How can one binder suit a surface where opposite charges sit among small, uncharged residues? The target, a bacterial carboxypeptidase regulatory-like domain-containing protein, poses this problem across several strands and their neighboring loops. The binder is a nanobody, numbered sequentially along its chain. Nothing here has been measured: all structures and outcomes are computed predictions.

Target sequence: MRIFSLLVVLLLASFGCDSGPKLYDISGKVSFDGVPVAKGDITLRPEKTSTAPQGAMIKDGSFQMKANEGKYKVEIISTRLVPGKKGPMGEDAIEEFIPEKYNTKTTLSAEVKTTGKNELLFELTSKK

Starting nanobody: EVQLVESGGGLVQAGGSLRLSCVASGIARLHHMSAWYRQPPGNERDWVATISPRFTNYADSVKGRFTVSRDNAKNTLYLQMNSLEPEDTATYYCWDMRLQIWGQGTLVTVSS

A model of the two together, with the target as the first chain:
């Protein structure tokens, strides 16, 4: 009977490469009045202020990011051209068009879970 | 080319203070969500603090000791670090959500 492995088990100590808090993959879609948001920003602000906020750009109605597990308030912004208006440099004017209830006064939330897929859907509307 | 440049690191005794700066080059502006991270020797990069127009957030390990701020006129992100401890020894990086880039880092060494 051979017993060779007694000393190896004690060497499973940490390597100095700390894995850190687990980050989970998140993907999602954002539409406004049924139209995918072409370009915008989404921010996940943790309800526990001691956890890192996360954010991503929205491109063609889609976004991807990584975040810690937990509950978040969600803020979404996007801009668009203002027809027929120019800025001070002769450039096309732009405006933020996502209602405040989806950003500065957000009613949106999300929960990042440790199991299953974190797929989020935000169907925003201009209706009050 | 757009770069983020951190500065203000160095050697400091425990209990001391340092102020880190991060400047974006070119025409890039730091007025959305920006953050400080740190990488202790031999460890993963850890979140430190975040600032946006609407909020600031801090990791538990630095809350009450560190303050993130931004000077829009100077296009500069700051991290004021007070009551430094040896465990704060790390390379400090700034990050910006819109630019999606990291700086090259500035080393902070806290001696006991």
């Amino acid at each position: 009977m051979r017993i060779f492995s007694l000393l190896v088990v004690l060497l499973l100590a940490s390597f100095g490469c700390d894995s850190g808090p687990k980050l989970y993959d998140i993907s999602g879609k954002v539409s406004f009045d049924g139209v995918p948001v072409a370009k915008g920003d989404i921010t996940l602000r943790p309800e526990k202020t001691s956890t890192a906020p996360q954010g991503a750009m929205i491109k063609d109605g889609s976004f991807q990011m990584k975040a810690n597990e937990g509950k978040y308030k969600v803020e979404i912004i996007s801009t668009r051209l203002v027809p027929g208006k120019k800025g001070p440099m002769g450039e096309d004017a732009i405006e933020e068009f996502i209602p405040e209830k989806y950003n500065t006064k957000t009613t949106l939330s999300a929960e990042v879970k440790t199991t299953g897929k974190n797929e989020l859907l935000f169907e925003l509307t201009s209706k009050k | 080319e757009v770069q983020l440049v951190e500065s203000g690191g160095g050697l400091v005794q425990a209990g001391g203070s340092l102020r880190l700066s991060c400047v974006a080059s070119g025409i890039a502006r730091l007025h959305h969500m920006s953050a400080w991270y740190r990488q202790p020797p031999g460890n993963e990069r850890d979140w430190v603090a975040t600032i946006s127009p609407r909020f600031t957030n801090y990791a538990d390990s630095v809350k009450g000791r560190f303050t993130v701020s931004r000077d829009n006129a100077k296009n500069t992100l700051y991290l004021q670090m007070n009551s430094l401890e040896p465990e704060d020894t790390a390379t400090y990086y700034c990050w910006d959500m819109r630019l999606q880039i990291w700086g090259q880092g500035t080393l902070v060494t806290v001696s006991s």

At the outset, the binder's CDR2 loop meets target Thr43, Arg45, Pro53, Glu75 and Thr104, while its framework Trp47 lies along target residues 50 to 53. Each variant is compared with the parent sequence, meaning the best design up to that point.

If arginine 54 to tyrosine in CDR2 were the only difference from the parent sequence, would predicted binding remain the same? No, it would decrease sharply. Binder Arg54 forms a salt bridge with target Glu75 and rests against Thr104, whereas the variant has no reliable placement. A neutral ring probably cannot replace that charge pairing.

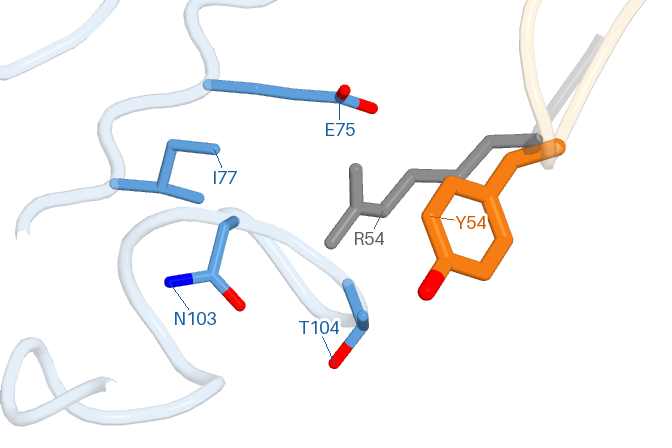
Arginine 54 to tyrosine, overlaid on the parent's pose near target Glu75 and Thr104, with the old side chain gray, the new one orange and target residues blue. Each close-up shows one of several predicted models, with close polar atoms joined by dashes; the discussion ignores those that don't recur across predictions.

Would the phenylalanine 55 to tyrosine variant be expected to bind less well than the parent sequence? Yes, far less well. In CDR2, Phe55 lies against target Thr43, Arg45 and Pro53. Tyrosine adds only a hydroxyl, yet the complex becomes uncertain, and the contacts do not show why.

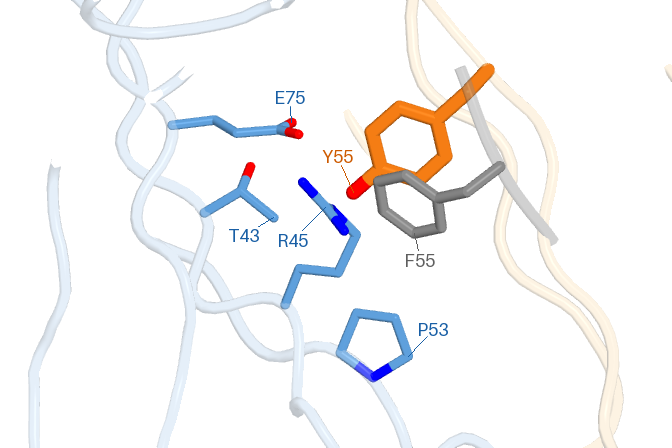
Phenylalanine 55 to tyrosine, with target Thr43, Arg45, Pro53 and Glu75.

Does phenylalanine 55 to arginine strengthen the binder's predicted hold on the target? Yes, it does. Arg55 forms a salt bridge with target Glu75 and a hydrogen bond to the backbone of Thr104, which apparently outweigh its contact with the like-charged target Arg45. The pose shifts, bringing binder Met33 onto target Gly55 and binder Pro53 onto target Ile77, while some other contacts lapse. Arg55 joins the parent sequence.

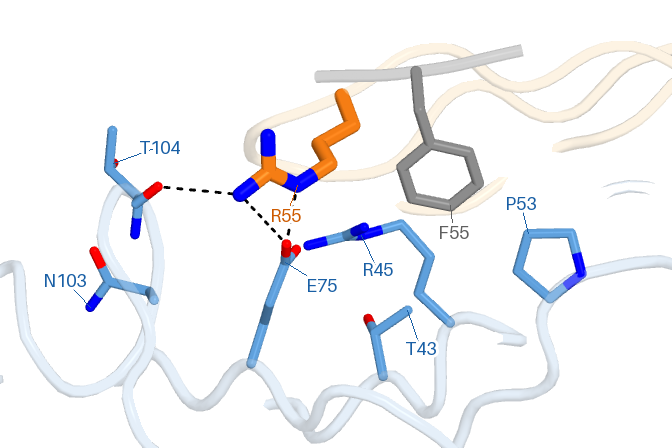
Phenylalanine 55 to arginine, with target Arg45, Glu75 and Thr104.

Does the arginine 55 to glutamine variant retain, exceed or fall short of the parent's modelled binding? It falls far short, with no dependable pose. Glutamine can donate hydrogen bonds, but it is shorter and neutral, so it presumably cannot reproduce arginine's link to target Glu75 and Thr104.

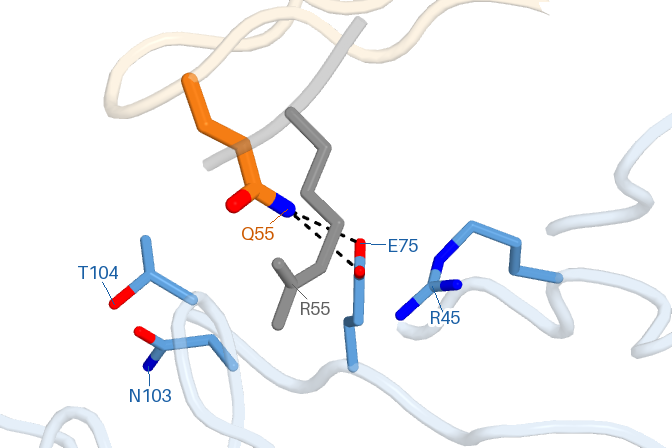
Arginine 55 to glutamine, with target Arg45, Glu75 and Thr104.

What do asparagine 57 to tyrosine and arginine 98 to tyrosine together do to the predicted strength of the complex? They strengthen it. In CDR2, Asn57 touches target Pro53, and Tyr57 reaches Arg45 as well. In CDR3, Arg98 only grazes target Met57, while Tyr98 settles against it. Binder His32 also gains contact with Met57 as binder His31 lets go of Met57 and Asp41. Broad rings plausibly suit both patches, though the credit cannot be divided. Both substitutions are carried forward.

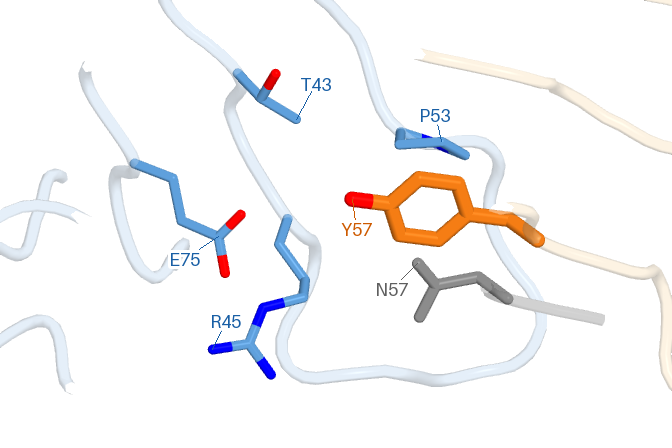
Asparagine 57 to tyrosine, with target Thr43, Arg45, Pro53 and Glu75.

What happens to predicted binding with histidine 32 to tyrosine and tyrosine 57 to aspartate? It gets much weaker. In CDR1, His32 hydrogen-bonds to target Asp41 and touches Met57, but Tyr32 makes no lasting contact. Binder Asp57 keeps target Pro53 and loses Arg45, despite their opposite charges. Either change could be responsible.

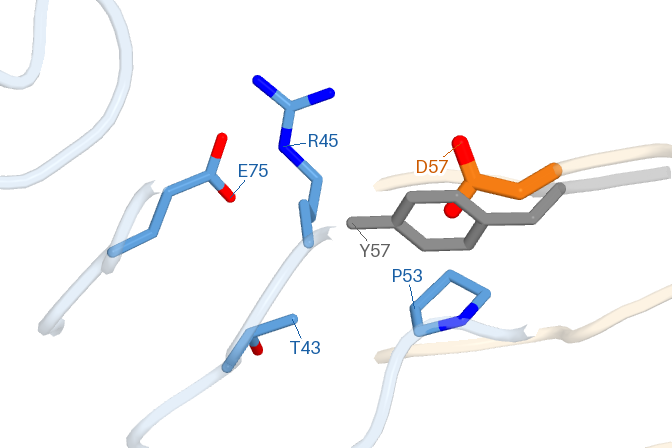
Tyrosine 57 to aspartate, with target Arg45 and Pro53.

With serine 52 to tyrosine as the only change, would modelled binding stay the same? No, it would drop steeply. Ser52, in CDR2, just brushes target Thr43, and the variant cannot be placed with confidence. That light contact may mark a gap too narrow for a ring.

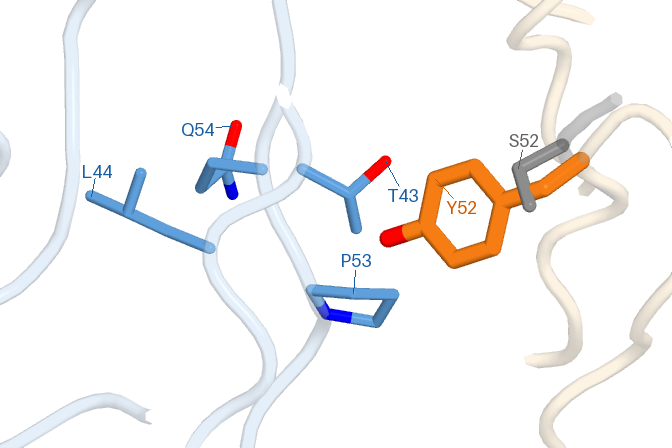
Serine 52 to tyrosine, overlaid on the parent's pose near target Thr43, Pro53 and Gln54.

Is the proline 53 to arginine variant predicted to bind less well than the parent sequence? Yes, less well. The binder's Pro53, in CDR2, sits against target Asp41 and Ile77. Arginine gains a salt bridge with Asp41 but leaves Ile77, and binder Arg54 loses its hydrogen bond to target Thr104. Proline's compact, rigid ring may help hold this loop in shape.

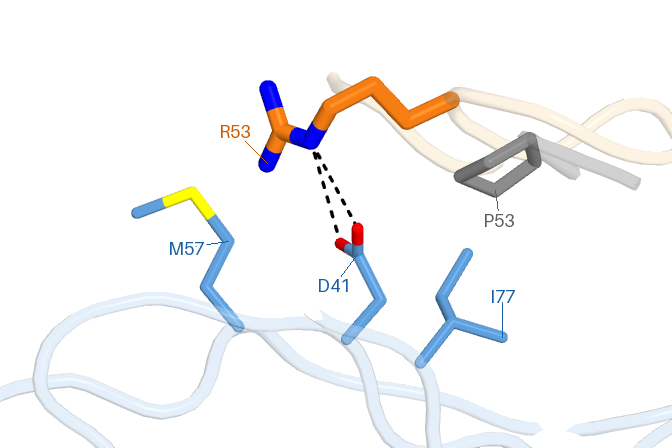
Proline 53 to arginine, with target Asp41, Met57 and Ile77.

Do tyrosine 57 to arginine and tyrosine 58 to serine tighten the binder's modelled grip? No, it becomes much weaker, and no convincing pose emerges. The pair removes one ring from target Arg45 and Pro53 and another that scarcely reaches target Thr49. A positive charge beside Arg45 is a likely problem, but this variant cannot separate the two effects.

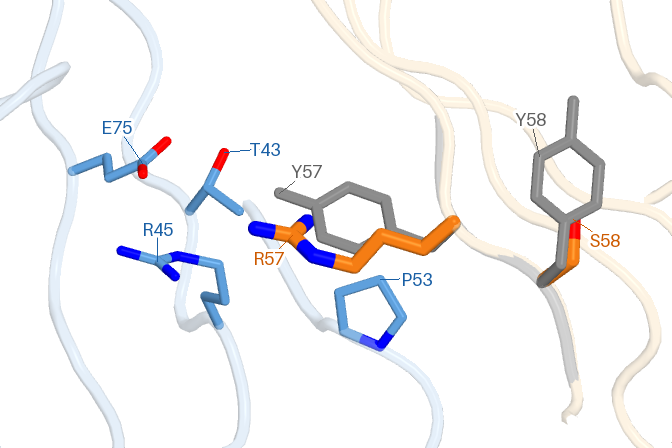
Tyrosine 57 to arginine and tyrosine 58 to serine, overlaid on the parent's pose near target Arg45 and Pro53.

Does histidine 32 to tyrosine alone retain, exceed or fall short of the parent's predicted binding? It falls far short. Tyr32 touches target Asp41 and Met57 but lacks histidine's hydrogen bond to Asp41, and binder Pro53 loses target Ile77. The smaller ring seems better placed to make that bond. This substitution is costly even without the aspartate that accompanied it earlier.

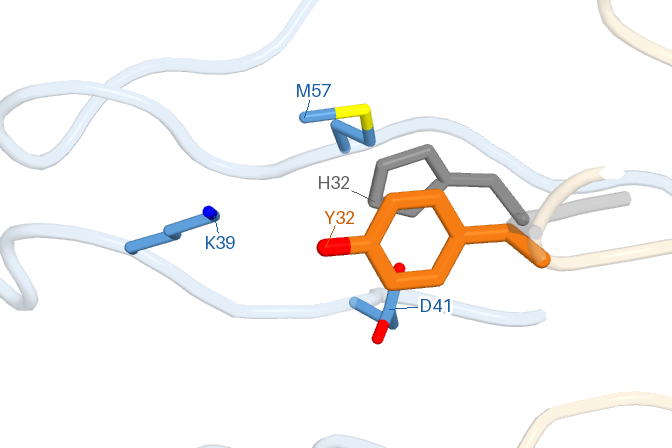
Histidine 32 to tyrosine, with target Lys39, Asp41 and Met57.

What does tyrosine 57 to glutamate do to the computed strength of the complex? It weakens it greatly. Glu57 still touches target Arg45 and Pro53 and even adds a salt bridge with Arg45, though binder Met33 loses target Gly55. Tyrosine's broad, flat face appears to be worth more here than a complementary charge.

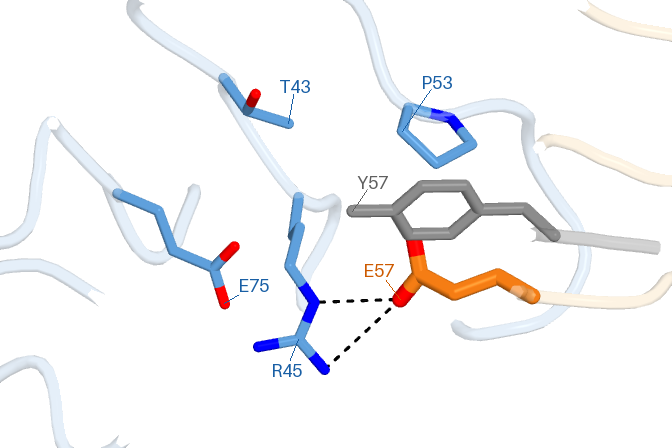
Tyrosine 57 to glutamate, with target Arg45, Pro53 and Glu75.

What happens to expected binding with methionine 33 to serine? It gets far weaker. From CDR1, Met33 stretches across target Thr43, Gln54 and Gly55, while the serine variant finds no trustworthy pose. Glycine leaves a strand's backbone exposed, and serine is probably too short to cover it.

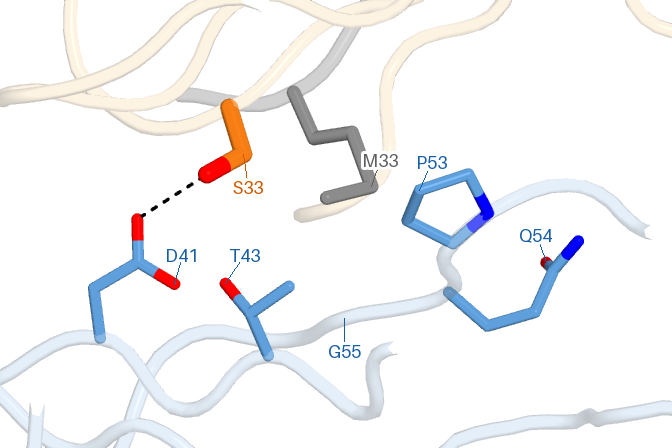
Methionine 33 to serine, with target Thr43, Gln54 and Gly55.

If tyrosine 57 to arginine were the sole difference, would predicted binding be unchanged? No, it would decrease greatly. The position of the binder again becomes uncertain, this time with its Tyr58 intact. Losing the ring on target Pro53 and placing a like charge near target Arg45 may both contribute.

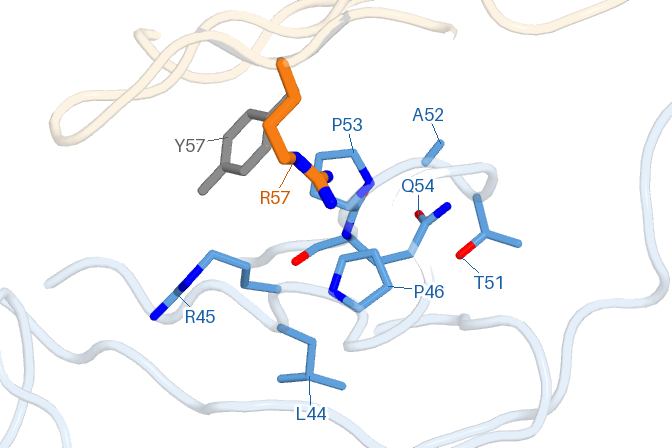
Tyrosine 57 to arginine, overlaid on the parent's pose near target Arg45 and Pro53.

Would a variant with methionine 33 to leucine and serine 52 to tyrosine be expected to bind less well than its parent? Yes, much less well, with no reliable complex. Branched leucine may fit target Thr43, Gln54 and Gly55 differently from flexible methionine. However, binder Tyr52 has the same effect alone, so leucine cannot be judged.

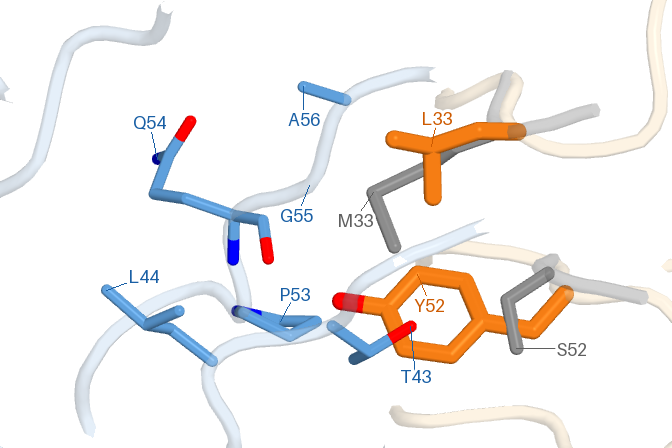
Methionine 33 to leucine and serine 52 to tyrosine, overlaid on the parent's pose near target Thr43, Gln54 and Gly55.

Do threonine 50 to glycine and proline 53 to arginine strengthen the predicted hold? No, it weakens markedly. In CDR2, Gly50 gives up threonine's contact with target Pro53. Binder Arg53 keeps target Ile77 but trades Asp41 for a salt bridge with Glu96. The loss exceeds that from Arg53 alone, suggesting that glycine adds a cost.

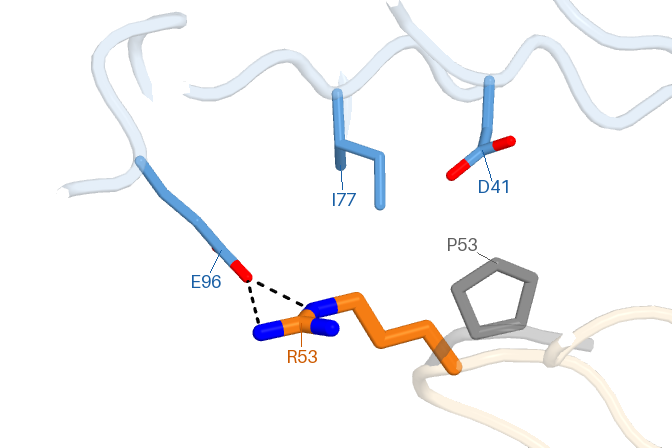
Proline 53 to arginine, with target Asp41, Ile77 and Glu96.

Does the serine 34 to methionine variant retain, exceed or fall short of the parent's computed binding? It exceeds it. Neither residue at this CDR1 position makes lasting contact with the target. Binder Arg55 regains target Arg45, while binder His32 loses target Met57 and binder Arg54 loses its hydrogen bond to target Thr104. These changes do not explain the gain, which might arise from packing within the nanobody. Met34 enters the parent sequence.

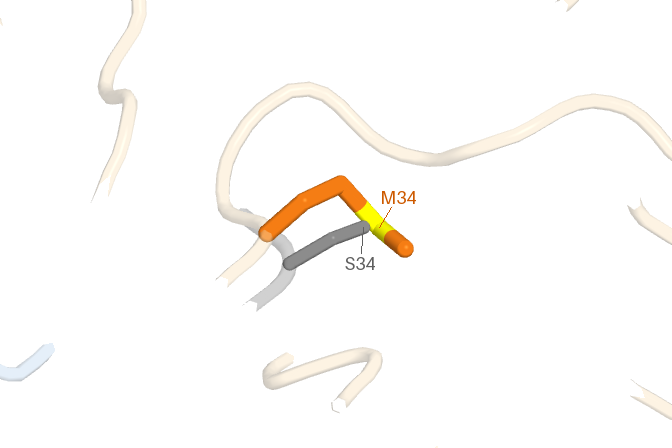
Serine 34 to methionine, with no target residue near enough to be drawn.

What do arginine 55 to serine and tyrosine 57 to leucine do to the modelled strength of the complex? They weaken it severely. Ser55 only skims target Arg45 and Glu75, losing the salt bridge and the hydrogen bond to Thr104. Leu57 preserves contact with target Arg45 and Pro53. The earlier glutamine result makes the missing arginine a likely cause, but leucine is not tested separately.

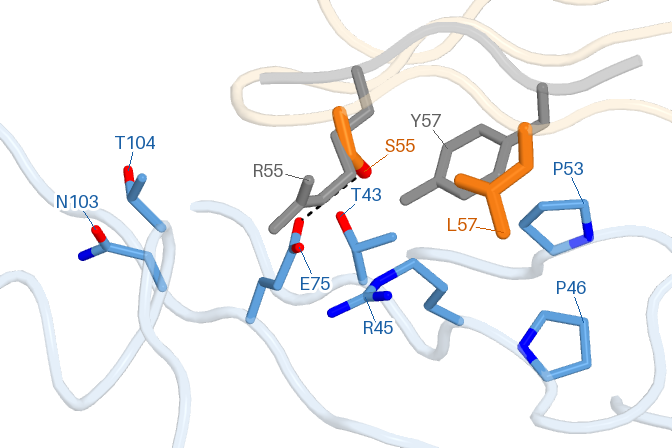
Arginine 55 to serine and tyrosine 57 to leucine, with target Arg45, Pro53, Glu75 and Thr104.

What happens to predicted binding with serine 52 to histidine? It gets much weaker. His52 turns a glancing touch on target Thr43 into close contact and a hydrogen bond. However, binder Pro53 loses target Asp41, and binder Arg55 loses its packing against target Glu75 and its bond to Thr104. As with tyrosine, extra bulk seems to disturb the loop's fit.

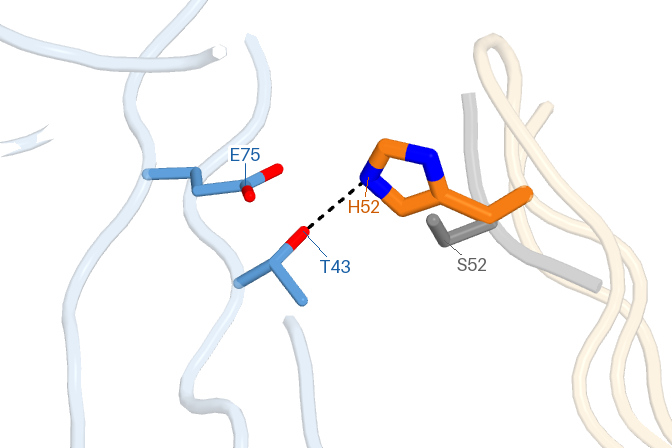
Serine 52 to histidine, with target Thr43 and Glu75.

If threonine 50 to glycine were the only change, would expected binding remain the same? No, it would decrease. Without a side chain, binder position 50 no longer touches target Pro53. Binder Met97 moves from target Gly55 to Pro53, and binder Asp60 gains a hydrogen bond to target Thr49, but these apparently do not make up for threonine's contact.

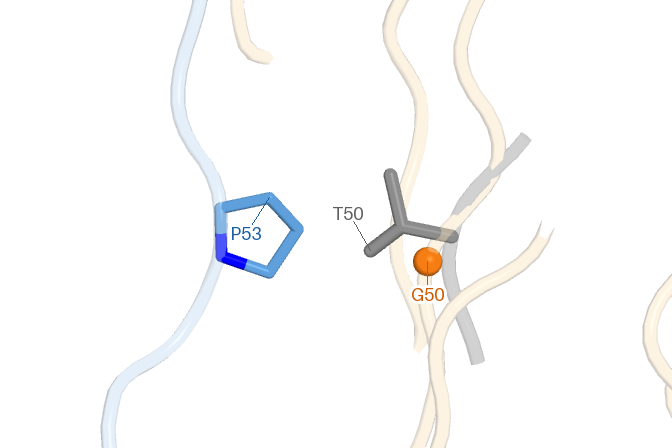
Threonine 50 to glycine, with target Pro53.

The best design overall carries serine 34 to methionine, phenylalanine 55 to arginine, asparagine 57 to tyrosine and arginine 98 to tyrosine. It is predicted to bind far better than the starting nanobody, with a confidently modelled interface.

Final nanobody: EVQLVESGGGLVQAGGSLRLSCVASGIARLHHMMAWYRQPPGNERDWVATISPRRTYYADSVKGRFTVSRDNAKNTLYLQMNSLEPEDTATYYCWDMYLQIWGQGTLVTVSS

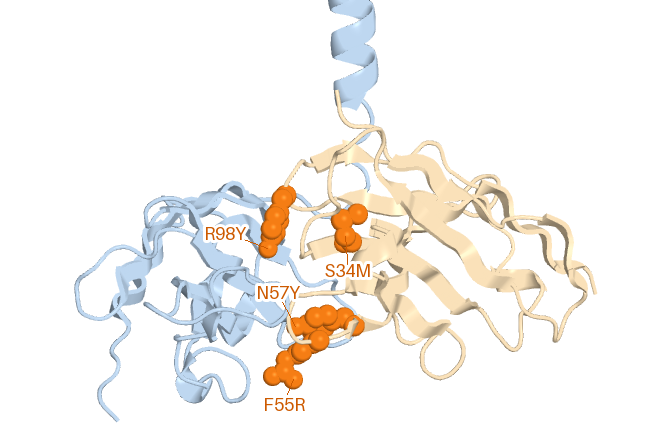
The final complex, with the target pale blue, the binder pale orange and side chains that differ from the start as orange spheres.

For this target, the predictions favor two arginines in CDR2. Binder Arg55 links target Glu75 to the Thr104 backbone, and binder Arg54, in the final pose, pairs with target Glu96 and lies against Ile77. They also favor covering target Pro53 with binder Trp47, Thr50 and Tyr57, and the strand around target Gly55 with binder Met33, Met97 and Tyr98. Target Asp41 takes hydrogen bonds from binder His32 and Tyr98, while binder Pro53 fits against Asp41 and Ile77. Methionine is favored at binder position 34, although it makes no steady contact.

On the binder, the predictions argue against rings at position 52, charges at 57, neutral replacements for either CDR2 arginine, tyrosine at 32, arginine at 53 and shortened side chains at 33 or 50. They favor keeping the loops' existing fit over adding a salt bridge or hydrogen bond that disturbs it.